Designing a minibinder against a membrane-anchored ubiquitin-fold protein

The target is a membrane-anchored ubiquitin-fold protein from flowering plants (Mesangiospermae).

Target sequence: MALQDCIELKFRLADGTDIGPSKYSPATTVATLKEKIIAEWPKDKENGPKTVHDVKLINAGKILENNMTLVESRLPVGELPGGVITMHVVLRPPMPDKNNDKLRKDSTKKTGCSCSIL

Starting binder: SDDEKDELLEWYLMYLMQAPKEKFKEIIEEIRESLGISKKELKKKFSKRLKKYPEEKRRIILDILSQ

A model of the two together, with the target as the first chain:
Amino acid sequence: MALQDCIELKFRLADGTDIGPSKYSPATTVATLKEKIIAEWPKDKENGPKTVHDVKLINAGKILENNMTLVESRLPVGELPGGVITMHVVLRPPMPDKNNDKLRKDSTKKTGCSCSIL
Amino acid sequence: SDDEKDELLEWYLMYLMQAPKEKFKEIIEEIRESLGISKKELKKKFSKRLKKYPEEKRRIILDILSQ
Repeated sequence: MALQDCIELKFRLADGTDIGPSKYSPATTVATLKEKIIAEWPKDKENGPKTVHDVKLINAGKILENNMTLVESRLPVGELPGGVITMHVVLRPPMPDKNNDKLRKDSTKKTGCSCSIL
Repeated sequence: SDDEKDELLEWYLMYLMQAPKEKFKEIIEEIRESLGISKKELKKKFSKRLKKYPEEKRRIILDILSQ
């Protein structure tokens, strides 16, 4: 019995672009997720977040707090076929006017899940 | 708490404002399901908050919520 099933998440940007899906340990913190979003932000967008403070994650009617783990966030894990949980990514205003192009990127990658602490 | 709900609604509206108009119907349905409320209830919660946003987007959002 391998109880360390990772949680598969994707991050939905407002323009319809997704970051992920990728697998995460249930012990992963929300702050760590935001850092990955910043690091994996599509490079063709100039107004990406620079710090964790710039990013809000929302799932299941809740704003996720930086110091909470995925398990503490009480995500609806485990009952969806395929199991990918979508989180909404909202950037802290203001939004600059330069190069406000919408871009679709289909850069999803499934990573191998080793259920390690991230 | 009422403060957390108010903050959540404002962040959902900011998400809509960052989205293309073509995605509004899909996003509104996602928000409604996430909150577990009807379109009428969501319209009520959004209506006062939409006044500070551009009228074009406000009209589109309210029209979707009235369907």

All structures and binding outcomes here are computed predictions, with nothing measured in the laboratory.

1. The first round puts glutamate in place of the binder's Trp11, arginine in place of Lys44 and glutamate in place of Asp63. Only Trp11 touches the target, at Lys56, Val90 and Arg92. In silico, affinity is on par with the starting design, which remains the baseline. Glu11 forms a salt bridge with target Arg92 while binder Met14 reaches Val90, perhaps offsetting the lost ring.

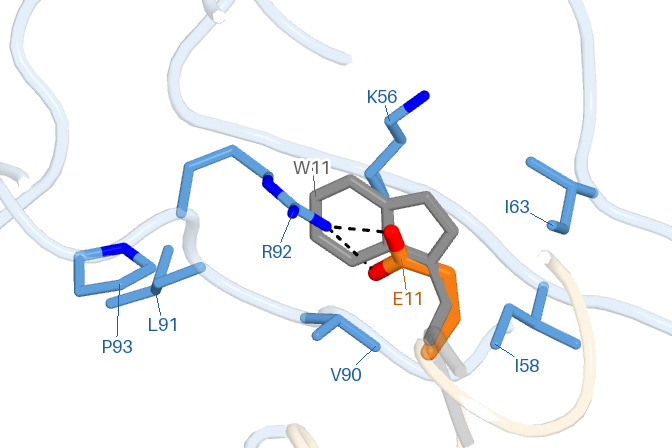
Glutamate in place of Trp11 near Lys56, Val90 and Arg92, with the old side chain gray, the new one orange and target residues blue. In every panel, a dashed line is a polar contact in that particular model; the description keeps to bonds found in a majority of the models.

2. Aspartate goes in place of Glu7, methionine in place of Leu8 and leucine in place of Ile27. Glu7 pairs with target Lys56, Leu8 rests against Ile58, Gly61 and Ile63, and Ile27 grazes Ala14. The combination is likely a setback. The binder shifts, the shorter Asp7 loses the salt bridge, and Met8 keeps only Ile63, suggesting a poorer fit for the first helix.

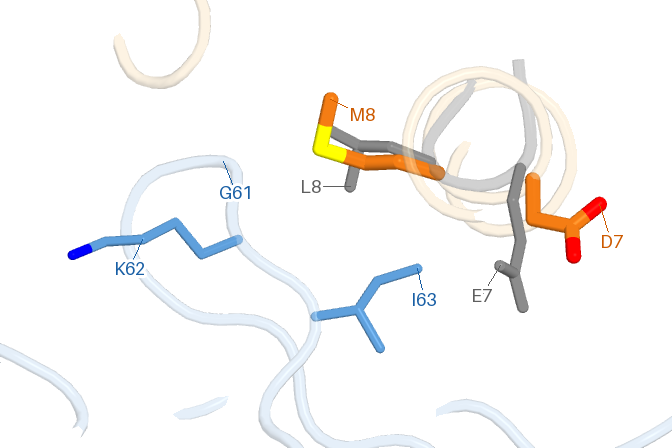
Methionine in place of Leu8 and aspartate in place of Glu7, with target Gly61, Lys62 and Ile63.

3. We try arginine in place of Lys23, which brushes target Gly16. The target is predicted to find this a tighter partner, and it becomes the baseline. Arg23 hydrogen-bonds to the backbone of target Ala14 and lies against Asp15 and Gly16. This grip on the loop apparently outweighs the like charge of nearby target Arg12.

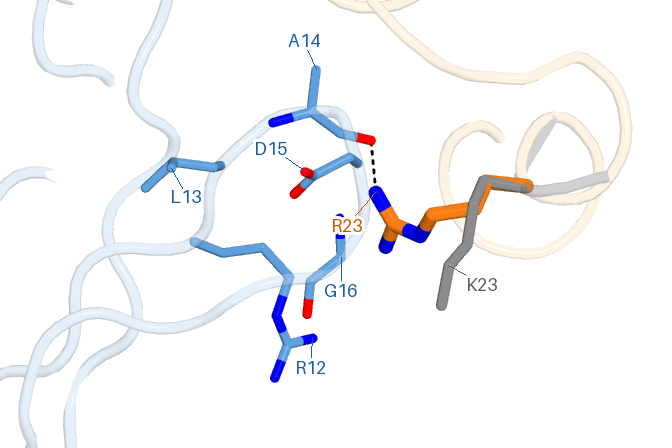
Arginine in place of Lys23, beside target residues Arg12 through Gly16.

4. Phenylalanine goes in place of Tyr12, glutamine in place of Glu26 and alanine in place of Ser34. Tyr12 leans on target Ile58, while the others skim Arg12 and the Ala60–Gly61 loop, respectively. Computed affinity declines relative to the baseline. Phe12 still meets Ile58 and little else changes, so the contacts offer no clear explanation.

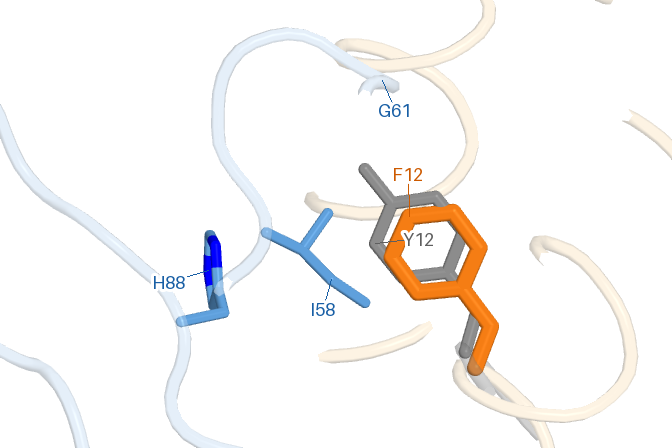
Phenylalanine in place of Tyr12, with target Ile58, Gly61 and His88.

5. Next come proline in place of Tyr15, leucine in place of Ile27 and glutamate in place of Tyr53. Tyr15 hydrogen-bonds to the target backbone at Arg12 and Leu13 and nestles against Ala14 and His88 through Val90. Ile27 grazes Ala14, and Tyr53 has no lasting contact. This set is likely a step backward. The binder moves, and Pro15 retains only Ala14. Proline removes both ring and hydroxyl and tends to disrupt helices, making it the main suspect.

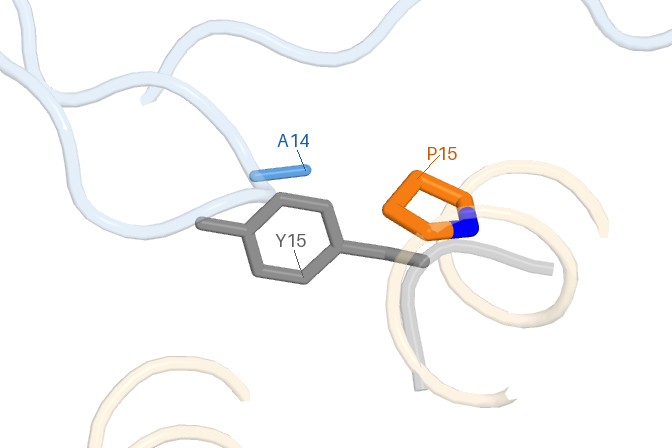
Proline in place of Tyr15, with target Ala14.

6. Leucine goes in place of both Glu7 and Met14, and phenylalanine in place of Leu35. The old residues meet target Ile63, Pro93 and, faintly, Gly61. The target is expected to find this an unchanged partner, so the baseline stays. The new leucines preserve the Ile63 and Pro93 contacts, which may explain the tolerance.

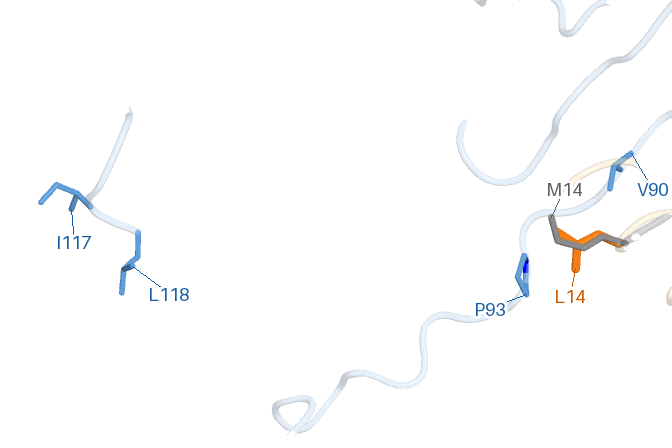
Leucine in place of Met14, near target Val90 and Pro93.

7. We put threonine in place of Arg23, glutamate in place of Lys52 and phenylalanine in place of Tyr53. Only Arg23 engages the target, along Ala14 to Gly16. Modelled affinity falls far below the baseline. No reliable bound arrangement emerges. Losing arginine's reach is a plausible cause, though the other mutations may contribute.

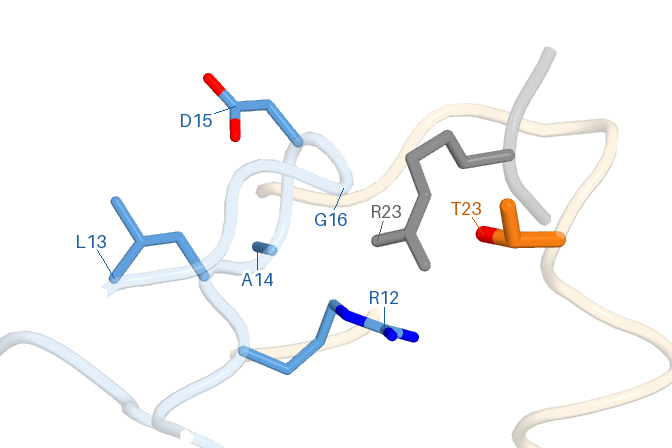
Threonine in place of Arg23, with target residues Arg12 through Gly16.

8. Alanine goes in place of Leu8, tyrosine in place of Arg23 and glutamine in place of Ile27. Leu8 covers target Ile58, Gly61 and Ile63, Arg23 holds the Ala14 loop, and Ile27 skims it. The trio is likely a setback. Gln27 takes over the hydrogen bond to Ala14, but Tyr23 touches only Asp15 and Ala8 only Gly61. The lost packing probably outweighs the gains.

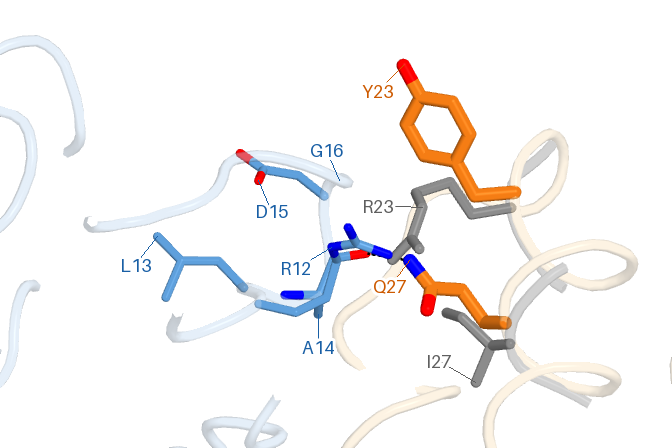
Tyrosine in place of Arg23 and glutamine in place of Ile27, along target residues Arg12 through Gly16.

9. Here the sole mutation is glutamate in place of Trp11, whose ring spans target Lys56, Val90, Arg92 and Pro93. The target should, by prediction, hold this variant about as tightly, and the baseline stands. Glu11 lies against Lys56 and Ile63, and binder Met14 again reaches Val90. The large ring therefore seems dispensable.

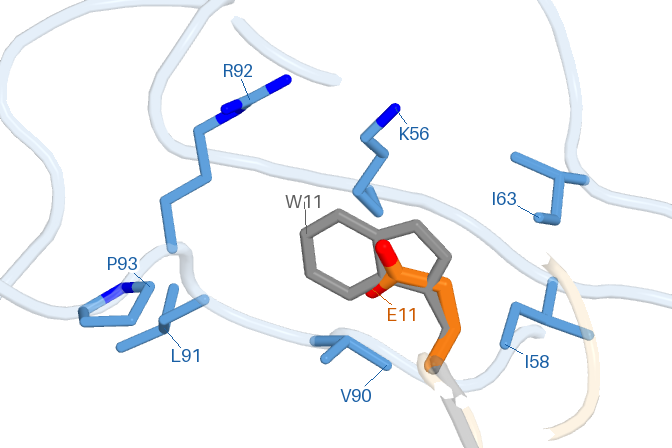
Glutamate in place of Trp11, with target Lys56, Ile63, Val90 and Arg92.

10. Phenylalanine goes in place of Leu8, glycine in place of Gln18 and aspartate in place of Pro20. Leu8 sits on the target's Ile58–Ile63 patch, Gln18 hydrogen-bonds to the Leu91 backbone, and Pro20 rests on Asp15. In silico, affinity drops steeply. The model cannot place the binder with confidence. Crowding at position 8, a lost hydrogen bond and repulsion from target Asp15 are all possible causes.

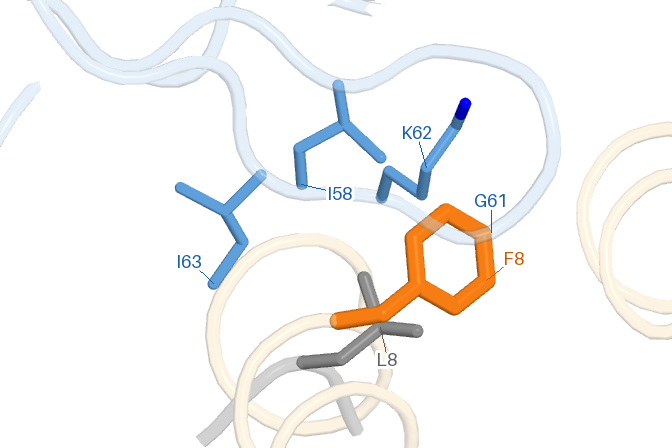
Phenylalanine in place of Leu8, with target Ile58, Gly61, Lys62 and Ile63.

11. We try methionine in place of Tyr15, alanine in place of Arg23 and tyrosine in place of Ser34. Tyr15 and Arg23 bond to the target backbone from Arg12 to Ala14, while Ser34 brushes Ala60 and Gly61. This is likely a major setback. No dependable complex is predicted, perhaps because neither methionine nor alanine has a side chain able to donate those hydrogen bonds.

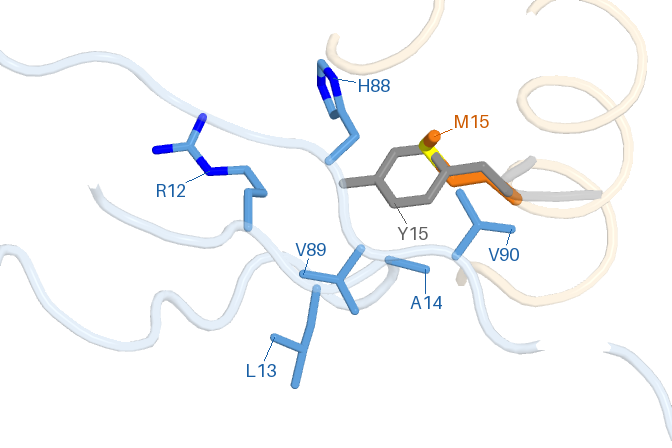
Methionine in place of Tyr15, among target Arg12 through Ala14 and His88 through Val90.

12. Glutamate goes in place of Trp11, arginine in place of Met14 and isoleucine in place of Leu35. Trp11 spans target Lys56, Val90, Arg92 and Pro93, Met14 touches Pro93, and Leu35 grazes Gly61. The target is predicted to gain a tighter partner, and all three mutations enter the baseline. Glu11 forms a salt bridge with Lys56, and Arg14 lies against Val90. Since Glu11 alone made no difference, the gain presumably needs one or both of its companions.

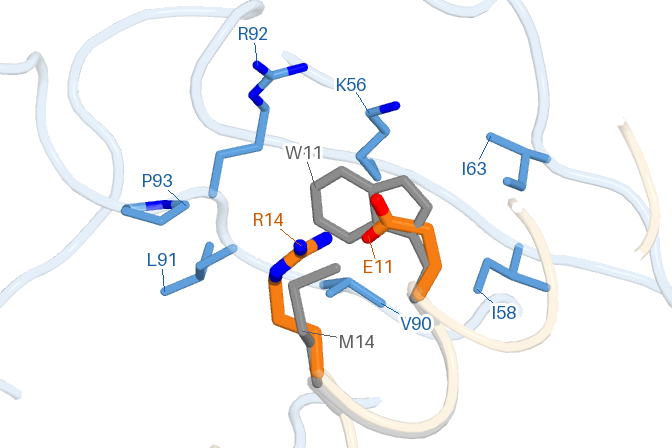
Glutamate in place of Trp11 and arginine in place of Met14, near target Lys56, Ile63, Val90 and Pro93.

13. This round puts phenylalanine in place of Lys45, a third-helix residue with no persistent target contact. Computed affinity slips below the baseline. Phe45 makes no contact either, yet binder Glu7 loses its salt bridge with target Lys56. Any effect is probably indirect.

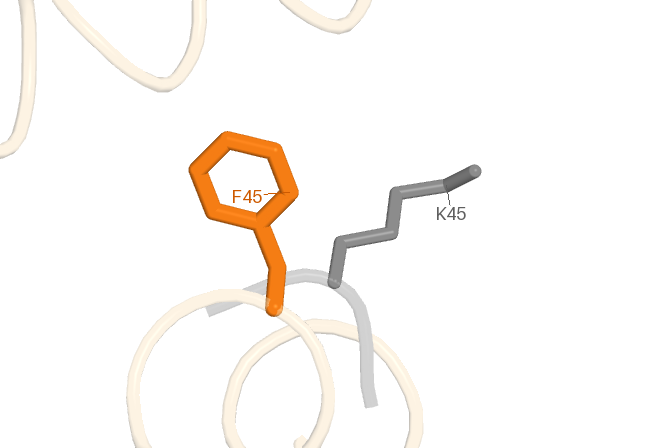
Phenylalanine in place of Lys45, with no target residue close enough to draw.

14. Aspartate goes in place of Ser34, arginine in place of Lys44 and leucine in place of Lys51. Ser34 brushes target Ala60 and Gly61, and neither lysine engages the target. The set is likely an improvement and becomes the baseline. Asp34 settles against Ala60, the only new contact, but that does not establish which mutation helps.

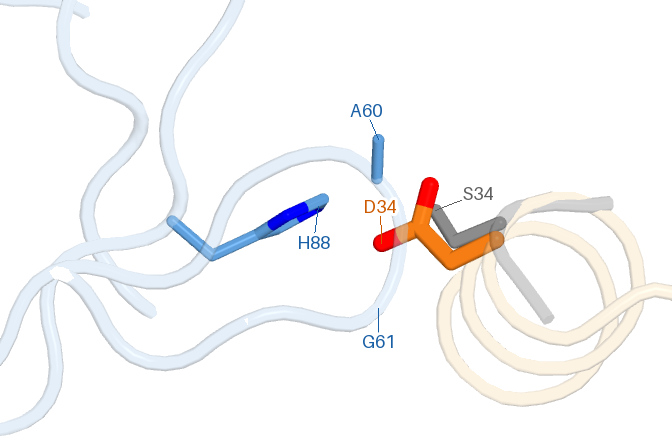
Aspartate in place of Ser34, with target Ala60, Gly61 and His88.

15. Methionine goes in place of both Glu30 and Lys48, and alanine in place of Ile61. Only Glu30 meets the target, through a salt bridge with Arg12 and a hydrogen bond to His88. The target is expected to bind this variant more tightly, so we carry all three forward. Met30 rests on His88. Binder Tyr12 gains a hydrogen bond to the target's Gly61 backbone, and Leu8 trades Ile58 for Ile63. Together these may more than repay the lost polar contacts.

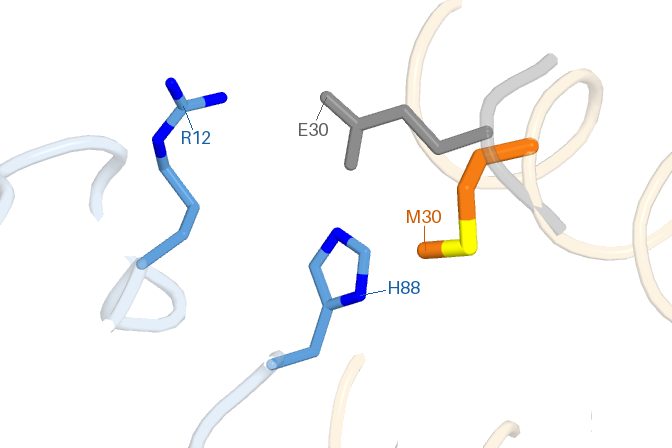
Methionine in place of Glu30, beside target Arg12 and His88.

16. We put arginine in place of Glu11, valine in place of Arg23 and lysine in place of Met30. The old residues contact target Lys56 and Ile63, the Ala14 loop, and His88, respectively. Modelled affinity declines sharply. No trustworthy binding position is found. Positive charges near target Lys56 and Arg12 may repel, and valine cannot supply arginine's hydrogen bond.

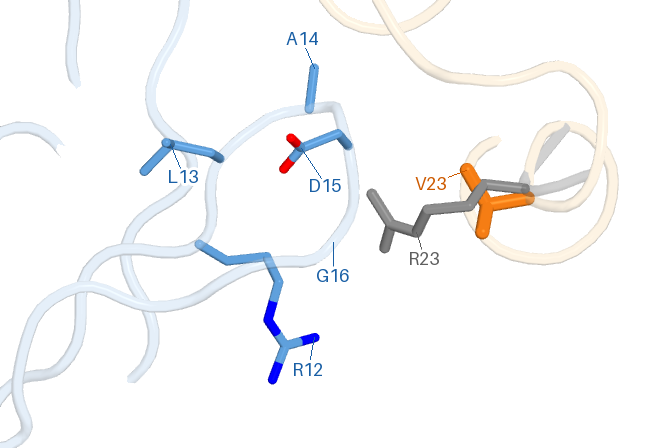
Valine in place of Arg23, with target residues Arg12 through Gly16.

The best design comes from round 15 and is predicted to bind far better than the start. It carries Glu11, Arg14, Arg23, Met30, Asp34, Ile35, Arg44, Met48, Leu51 and Ala61.

Final binder: SDDEKDELLEEYLRYLMQAPKERFKEIIEMIREDIGISKKELKRKFSMRLLKYPEEKRRIALDILSQ

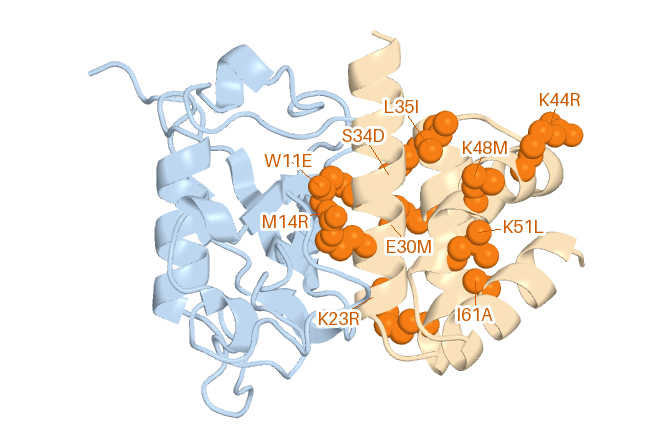
The final complex, with the target pale blue, the binder pale orange and the changed side chains as orange spheres.

The predictions favor a binder that hydrogen-bonds to exposed target backbone and packs closely around it. Binder Tyr15 is central, bonding to Arg12 and Leu13 while covering His88 through Val90. Arg23, the only gain demonstrated by a single mutation, holds the Ala14 loop. Gln18 and Tyr12 add bonds to target Leu91 and Gly61.

Around these, the models favor a medium-sized hydrophobic leucine at binder position 8 against target Ile63, and glutamates at 7 and 11 near Lys56, though neither acid appears essential. Arg14 on target Val90, Met30 on His88 and Asp34 on Ala60 belong to improved combinations, with their individual contributions unresolved.

The predictions discourage replacing Tyr15, Arg23 or Leu8, or combining new positive charges at 11 and 30, although those warnings all come from grouped mutations. Positions away from the interface also deserve care, as phenylalanine in place of Lys45 lowers predicted affinity without touching the target.